The target was an antibiotic biosynthesis monooxygenase from Vibrio, or possibly one domain of it. Its sequence was: MTTLYVTAGLVLSSERPRQEVLAAMRQLTQATLTEPGCVSFEFLAHHADPSRFTLWERWDSEAALDAHYHKAHTRAYLSQGWTRIESLHKHYSLTSPEA

The site of interest combined a helical stretch, including target Y69, H70 and much of T74 to Q80, with a strand running from T83 to L88. It offered aromatic and aliphatic side chains, charged groups such as R75, R84 and E86, and backbone atoms available for hydrogen bonding.

The binder was an antibody Fv, with these starting heavy-chain and light-chain sequences: VH: QVQLKESGPGLVQPSQTLSLTCTVSGFSLTSFGVNWVRQATGRGLEWMGGVQLDGDERYNSALKSRLTITRDTSKSQVFLKMHSLQSEDTATYYCARADSFLSPRIEYYDAWGQGTTVTVSS VL: DIQMTQSPASLSASLGETVTIECRASEDDGGFVAWYQQKPGKSPQLLIYNNDRLYTGVPSRFSGSGSGTQYSLKINSLQSEDVASYFCQHSSYKGTTFGGGTKLELK

Modelled complex:
């Protein structure tokens, strides 16, 4: 059993006020944290660039992450085009048997 | 400047294995996926599969049993290998940069190679 | 797998007319649609992504619409340079599917 770590670099891609995007991020976070296999899920704002965010995610498995992309709350967030992905990396912890 | 270029043999025999290389520049394979799309003369576009920015691979279910797509991020190359070629595989093969704007699973192609024509003849 | 039914297969129209090309997905699986233009002998070029977002550098006479299973590409005030084939593309967690294409010609 190996925890999957995901980091995503995001940038604002909506013409709506930043405050509305932040509210959408909070709604997605609240719903995502209730998903089976979600260990953590957190948007982080960048100090030097208010248009950029880092999303830190931890999942029990690849299957849990895959299921997340099918959830109604995820689809709702994506359909609004609040942010776009600049980077995405999957990781294992250095203490993982797969490391 | 974003560029993709397909390379490989133009003529192959039936039952042989096709090997194509897509060499990219102007972007990192860890920031964008690359997919393969083919088009037979006078016909539509067919998605074959690709690698996503996180390294995950996805394939057209009709081709999956004989198709392998891999990448080498340090060489900026993506590879297509397809076994058991038939005359129906004659087409122009494109590689295209896949932007995963909203999700790794939602891709669209904002830059395309010129394509390479592959003819399968006996 | 998702099937995309694109119509019409061919279309003739006059300069200055408004034309509409349609695509229907076999089911709604939360996917998104993009539209491409392909001129003879050239690679496809992205016009619209995310159902209705205009790609950078594409003339504003192109517009996309739709959701669920029904999607459309509209070309207002047709220009001679718009003579091409057009393809819709559905993308979802299952992968990508292209529509069969529409060949646009001038009358």
């Amino acid at each position: 059993m190996t925890t999957l770590y995901v980091t995503a670099g995001l940038v604002l891609s909506s013409e709506r006020p930043r405050q509305e995007v932040l509210a959408a991020m909070r709604q997605l976070t609240q719903a995502t944290l209730t998903e089976p296999g979600c260990v953590s899920f957190e948007f982080l704002a960048h100090h030097a660039d208010p248009s950029r965010f880092t999303l830190w995610e931890r999942w029990d498995s690849e299957a849990a992450l895959d299921a997340h992309y099918h959830k109604a709350h995820t689809r709702a967030y994506l359909s609004q085009g609040w942010t776009r992905i600049e980077s995405l990396h999957k990781h294992y912890s250095l203490t993982s048997p797969e490391a | 400047q974003v560029q993709l270029k397909e390379s490989g043999p133009g003529l192959v025999q039936p039952s042989q294995t096709l090997s194509l290389t897509c060499t990219v520049s102007g972007f990192s394979l860890t920031s964008f996926g690359v997919n393969w799309v083919r088009q037979a003369t006078g016909r539509g576009l067919e998605w074959m599969g690709g690698v996503q920015l996180d390294g995950d691979e996805r394939y057209n279910s009709a081709l999956k049993s004989r198709l392998t797509i891999t990448r080498d991020t340090s060489k900026s190359q993506v590879f297509l290998k397809m076994h058991s070629l038939q005359s129906e595989d004659t087409a122009t093969y494109y590689c295209a940069r896949a932007d995963s704007f909203l999700s790794p699973r939602i891709e669209y192609y904002d830059a395309w190679g010129q394509g390479t024509t592959v003819t399968v003849s006996s | 797998d998702i099937q995309m039914t694109q119509s019409p297969a061919s279309l003739s129209a006059s300069l200055g007319e408004t034309v509409t090309i349609e695509c229907r997905a076999s089911e709604d699986d939360g996917g998104f649609v993009a539209w491409y233009q392909q001129k003879p002998g050239k690679s496809p070029q992205l016009l619209i992504y995310n159902n209705d977002r205009l790609y950078t550098g594409v003339p504003s006479r192109f517009s996309g619409s739709g959701s669920g299973t029904q999607y459309s590409l509209k070309i207002n005030s047709l220009q001679s340079e718009d003579v091409a084939s057009y393809f819709c593309q559905h993308s979802s967690y299952k992968g990508t599917t292209f529509g069969g294409g529409t060949k646009l010609e001038l009358k």

Residues are numbered sequentially along each chain, not by an antibody numbering scheme. Every structure and every change in binding described here was computed, and none was observed in an experiment. The starting antibody, which could not be placed on the target with confidence, served as the first working design.

## Design 1: heavy-chain L102W

Bearing the heavy-chain L102W substitution, the antibody was predicted to bind with about the same strength. Tryptophan kept this CDR-H3 position hydrophobic while adding a much larger ring system. Neither version had a dependable placement on the target, so there was no telling whether the ring found anything to lie against. Leucine stayed.

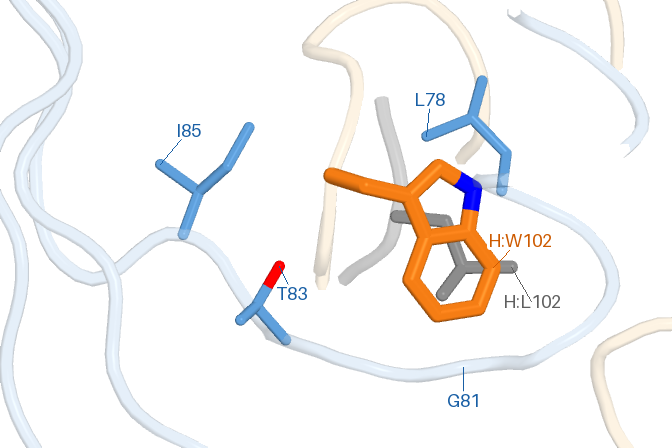
Heavy-chain L102W is shown near target L78, G81, T83 and I85, with the old side chain gray, the new one orange and target residues blue. Here and below, any dashes link polar atoms that lie close in one sampled model; some don't hold up in repeat predictions, and the text doesn't count them.

## Design 2: heavy-chain D56N and light-chain Y93R

Relative to the working design, heavy-chain D56N with light-chain Y93R was predicted to bind worse. The first removed a negative charge from CDR-H2, and the second replaced an aromatic ring in CDR-L3 with a positive charge. The binding geometry remained uncertain, and the loss could not be assigned to either substitution. Both were dropped.

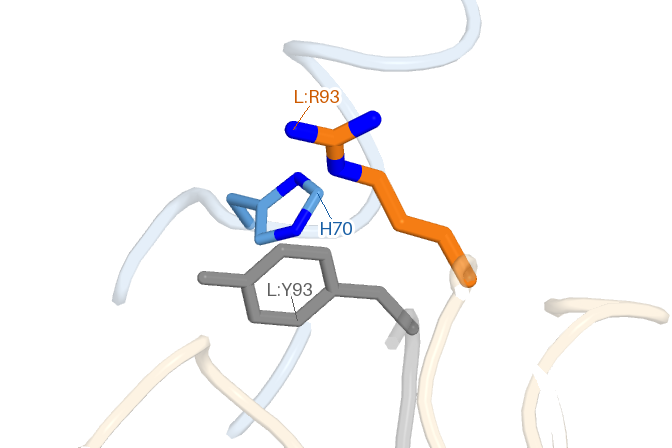
Light-chain Y93R is shown with target H70.

## Design 3: heavy-chain T30P

As far as predicted binding went, heavy-chain T30P was roughly neutral. Proline restricts the backbone and removes its amide hydrogen, which can stiffen a loop such as CDR-H1. The antibody still found no reliable orientation, and threonine was retained.

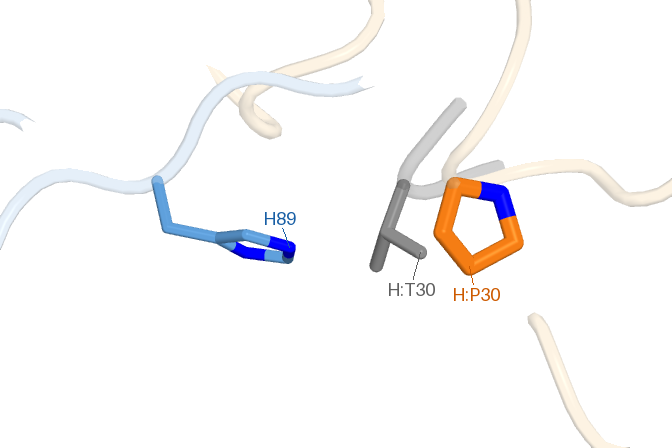
Heavy-chain T30P is shown with target H89.

## Design 4: heavy-chain L53F

Next came heavy-chain L53F, which did little to computed binding. It exchanged a branched hydrophobic side chain in CDR-H2 for a larger, flat one. With the complex poorly defined in both cases, no contacts could be compared. The working design stayed as it was.

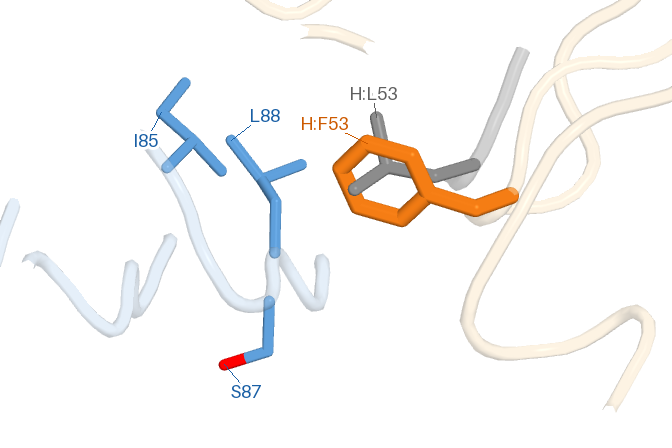
Heavy-chain L53F is shown with target I85, S87 and L88.

## Design 5: light-chain F32W

In the light-chain F32W variant, the modelled hold on the target was essentially unchanged. Tryptophan gave CDR-L1 a broader aromatic face and a hydrogen-bond donor, but the antibody's position remained unresolved. Phenylalanine was kept.

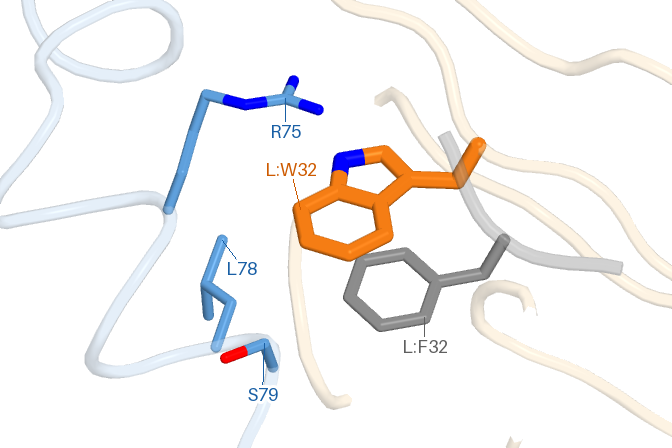
Light-chain F32W is shown with target R75, L78 and S79.

## Design 6: heavy-chain S31A

Heavy-chain S31A left the predicted interaction much as it was. Alanine removed a hydroxyl group from CDR-H1 and was not carried forward. A neutral result in an antibody with no settled placement said little about whether that hydroxyl would matter in a defined interface.

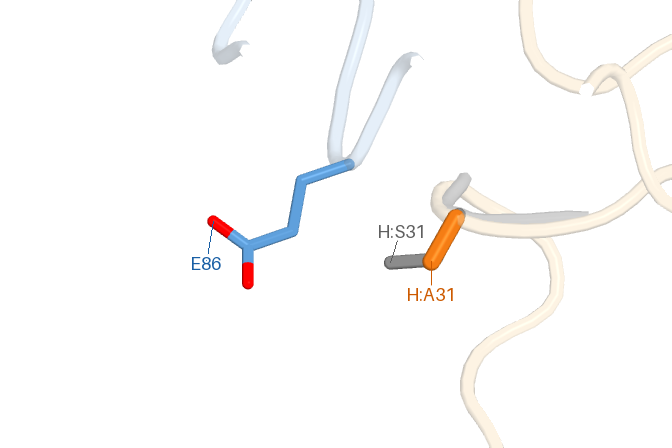
Heavy-chain S31A is shown with target E86.

## Design 7: heavy-chain Q52E

With heavy-chain Q52E, the antibody was predicted to bind more strongly. The substitution turned a neutral amide in CDR-H2 into a negatively charged group of similar size, and the antibody could now be placed on the target. The glutamate itself made no consistent contact there, so any effect was presumably indirect, perhaps through loop shape or overall charge. This became the working design.

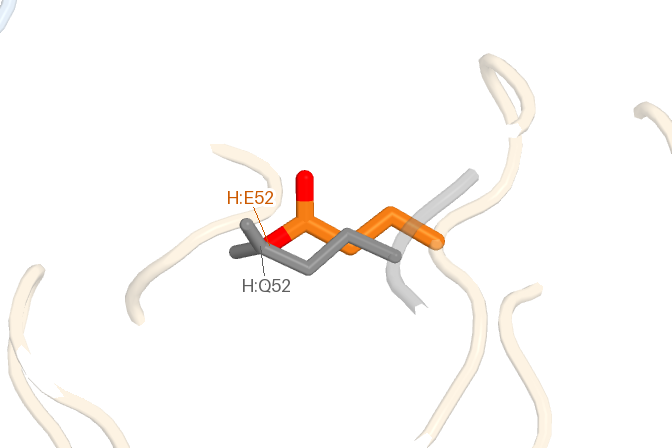
Heavy-chain Q52E is shown, with no target residue close enough to be drawn.

## Design 8: heavy-chain D99V and R105K

Compared with the working design, heavy-chain D99V with R105K was expected to bind better. Both lay in CDR-H3. Heavy-chain D99 had rested against target R84 and formed a salt bridge with it, and valine kept only the packing. Heavy-chain R105 had formed a salt bridge with target D66 but also sat near the like charge of target K90, whereas lysine had no lasting contact with the target.

Elsewhere, light-chain N50 came to lie against target S79. Heavy-chain L102 lost its contact with target L10, and light-chain D28 lost a salt bridge with target R75. Relief of the repulsion near K90 may have helped, though neither substitution was tested alone. Both were carried forward, showing that a design could give up salt bridges and still improve in prediction.

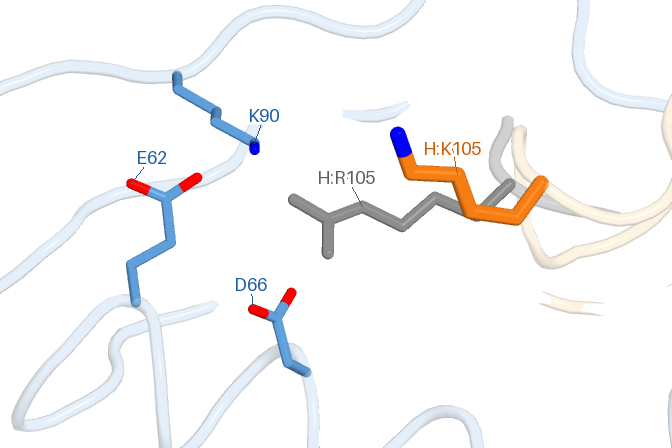
Heavy-chain R105K is shown with target E62, D66 and K90.

## Design 9: heavy-chain S103N

For predicted binding, heavy-chain S103N was highly beneficial. In CDR-H3, serine had touched target Y69 and L78, while asparagine lay against Y69 alone. These contacts did not explain so large a gain. Asparagine often stabilizes turns, so it may have favored a loop shape that suited the site, but that was only an inference. The substitution joined the working design.

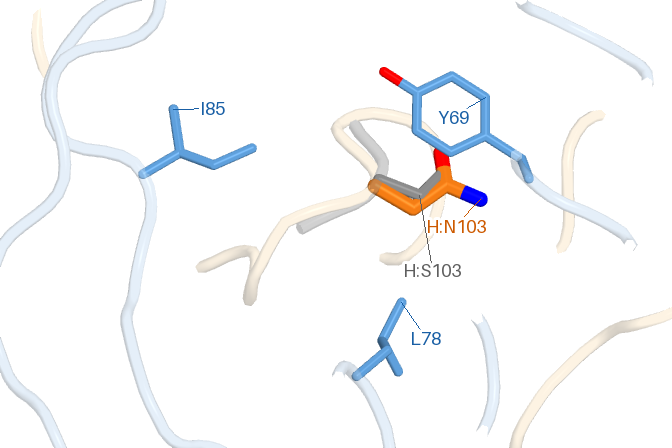
Heavy-chain S103N is shown with target Y69, L78 and I85.

## Design 10: heavy-chain L102Q

Heavy-chain L102Q hurt computed binding badly. Leucine had nestled against target Y77. Glutamine touched target F43, Y77 and L78 and hydrogen bonded to Y77 and T83. Salt bridges also appeared between heavy-chain D56 and target K90 and between light-chain D28 and target R75. However, heavy-chain F101 lost contact with target G81, and the backbone of light-chain G30 lost its hydrogen bond to target R75.

A likely reading was that burying a polar amide among largely hydrophobic side chains cost more than its new bonds repaid. The neutral result for hydrophobic tryptophan was compatible with this, although it came before the complex was defined. Leucine was retained.

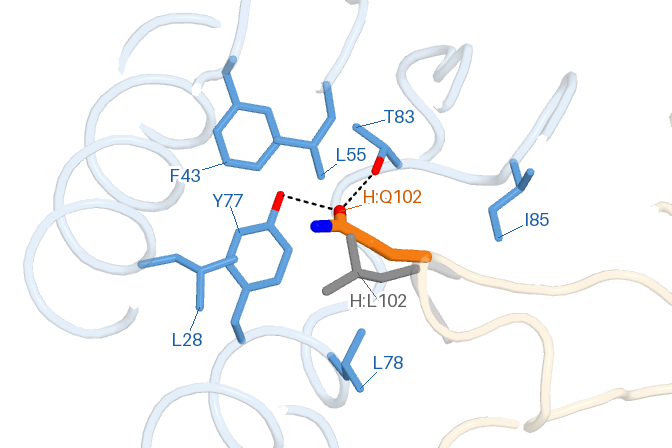
Heavy-chain L102Q is shown with target L28, F43, L55, Y77, L78, T83 and I85.

## Design 11: heavy-chain L53S and I106M

In the variant with heavy-chain L53S and I106M, the modelled hold on the target was far weaker. Heavy-chain L53 had covered target I85 and S87 on the strand, while heavy-chain I106, in CDR-H3, had only grazed target L78. After the substitutions, the antibody could no longer be placed reliably.

Shrinking leucine to a polar serine plausibly removed useful hydrophobic contact, which the earlier phenylalanine could have preserved. The more flexible methionine might also have unsettled CDR-H3, and the two effects could not be separated. Neither substitution was kept.

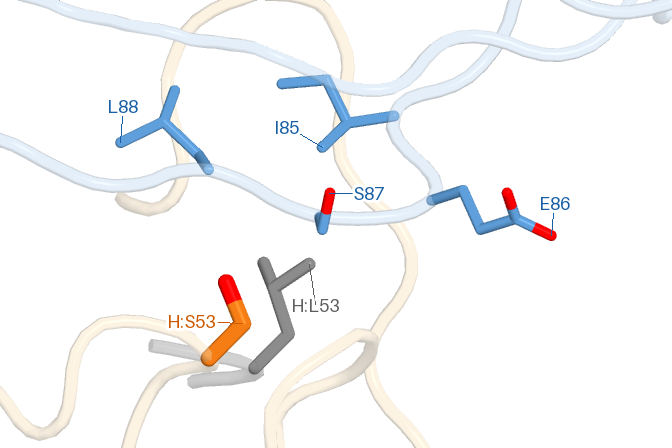
Heavy-chain L53S is shown with target I85, E86, S87 and L88.

## Design 12: heavy-chain E52Q

Heavy-chain E52Q left the predicted interaction about the same. It restored the original glutamine, and neither residue engaged the target consistently. The glutamate that had helped earlier thus appeared dispensable once CDR-H3 had changed, a reminder that a substitution's value can depend on the surrounding sequence. The working design kept E52.

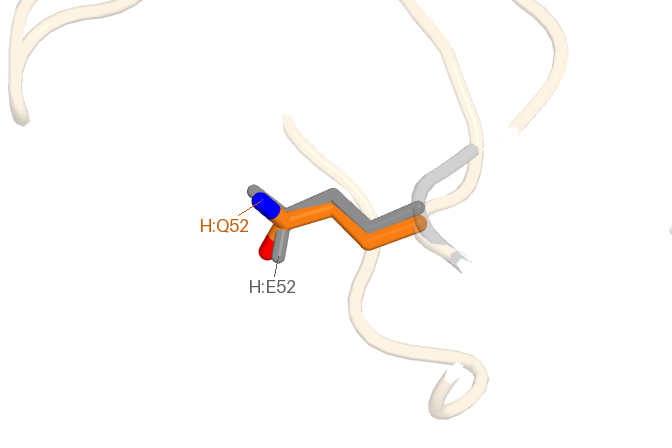
Heavy-chain E52Q is shown, with no target residue close enough to be drawn.

## Design 13: heavy-chain F32Y

Carrying heavy-chain F32Y, the antibody was predicted to bind with much the same strength. In CDR-H1, phenylalanine had leaned on target R84, whereas tyrosine hydrogen bonded to it. Arginine offers both a surface for packing and hydrogen-bond donors, and one interaction apparently made up for the other. Phenylalanine stayed.

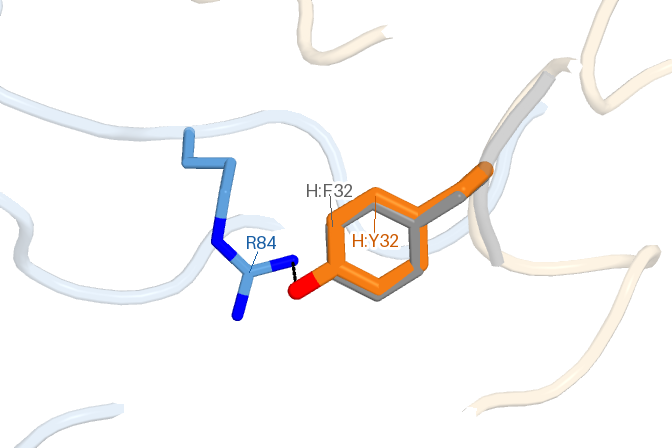
Heavy-chain F32Y is shown with target R84.

## Design 14: heavy-chain S100P and light-chain N50P

Against the working design, heavy-chain S100P with light-chain N50P was expected to bind far worse. Heavy-chain S100, in CDR-H3, had lain against target I85 and shared a backbone-to-backbone hydrogen bond with it. Light-chain N50, in CDR-L2, had hydrogen bonded to the backbone of target L78 and touched S79. With both prolines present, the complex lost its defined arrangement.

Proline cannot donate a hydrogen bond and permits few backbone angles, so it could have disrupted either attachment point. The separate contributions were unknown, and both substitutions were discarded.

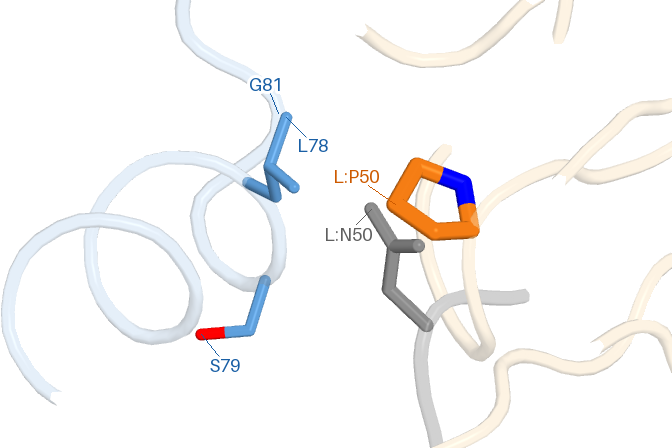
Light-chain N50P is shown with target L78, S79 and G81.

## Design 15: heavy-chain S31T

In terms of predicted binding, heavy-chain S31T was detrimental. Serine had hydrogen bonded to the backbone of target E86. Threonine lost that bond and only brushed target I85 and E86, although heavy-chain L53 gained contact with E86. The extra methyl group may have kept the hydroxyl from reaching the strand at a suitable angle. Alanine's earlier neutrality did not conflict with this, since no such bond had then been established. Serine was retained.

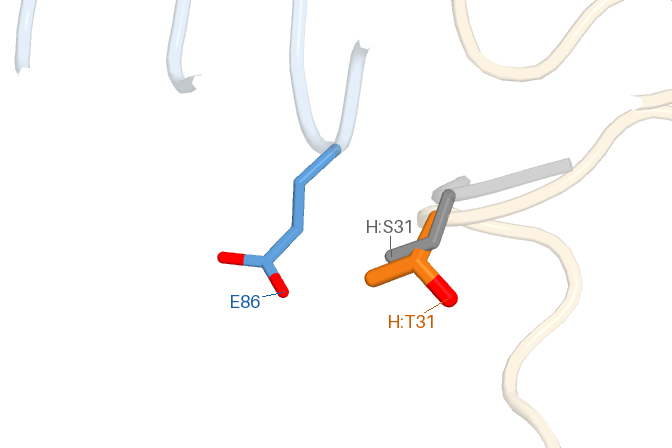
Heavy-chain S31T is shown with target E86.

## The resulting antibody

The best design overall was design 9, carrying heavy-chain Q52E, D99V, S103N and R105K with the original light chain. It was predicted to bind far better than the starting antibody, through a confidently modelled interface. Its sequences were: VH: QVQLKESGPGLVQPSQTLSLTCTVSGFSLTSFGVNWVRQATGRGLEWMGGVELDGDERYNSALKSRLTITRDTSKSQVFLKMHSLQSEDTATYYCARAVSFLNPKIEYYDAWGQGTTVTVSS VL: DIQMTQSPASLSASLGETVTIECRASEDDGGFVAWYQQKPGKSPQLLIYNNDRLYTGVPSRFSGSGSGTQYSLKINSLQSEDVASYFCQHSSYKGTTFGGGTKLELK

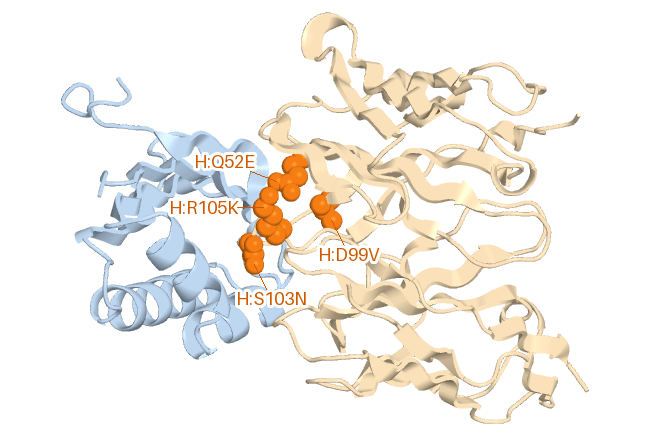
The whole final complex is shown with the target pale blue, the antibody pale orange and the side chains that differ from the start as orange spheres.

## What the target asked of a binder

Along the target's strand, the predictions favored a small hydrogen-bonding serine at heavy-chain 31, facing the E86 backbone, and a backbone at heavy-chain S100 able to pair with I85. Hydrophobic heavy-chain L53 covered target I85 and S87, and either phenylalanine or tyrosine at heavy-chain 32 suited target R84.

At the tip of CDR-H3, the predictions favored a nonpolar leucine at heavy-chain 102, against target Y77, and asparagine over serine at 103, against target Y69. Flanking them, heavy-chain F101 met target S13, G81 and R84, and heavy-chain P104 met target Y69, I85 and L88, though neither was varied.

The light chain held the helical side. Its D29 and G30 backbones hydrogen bonded to target H70 and R75 respectively, and its aromatic F32 lay across target R75, L78 and S79. Light-chain N50 and R53 supplied hydrogen bonds to target L78 and Q80.

The predictions disfavored glutamine at heavy-chain 102 and threonine at heavy-chain 31. They also argued against heavy-chain L53S with I106M, the paired prolines at heavy-chain 100 and light-chain 50 and, on less structural evidence, heavy-chain D56N with light-chain Y93R. Overall, they favored hydrophobic packing and well-placed hydrogen bonds to backbone atoms over additional salt bridges.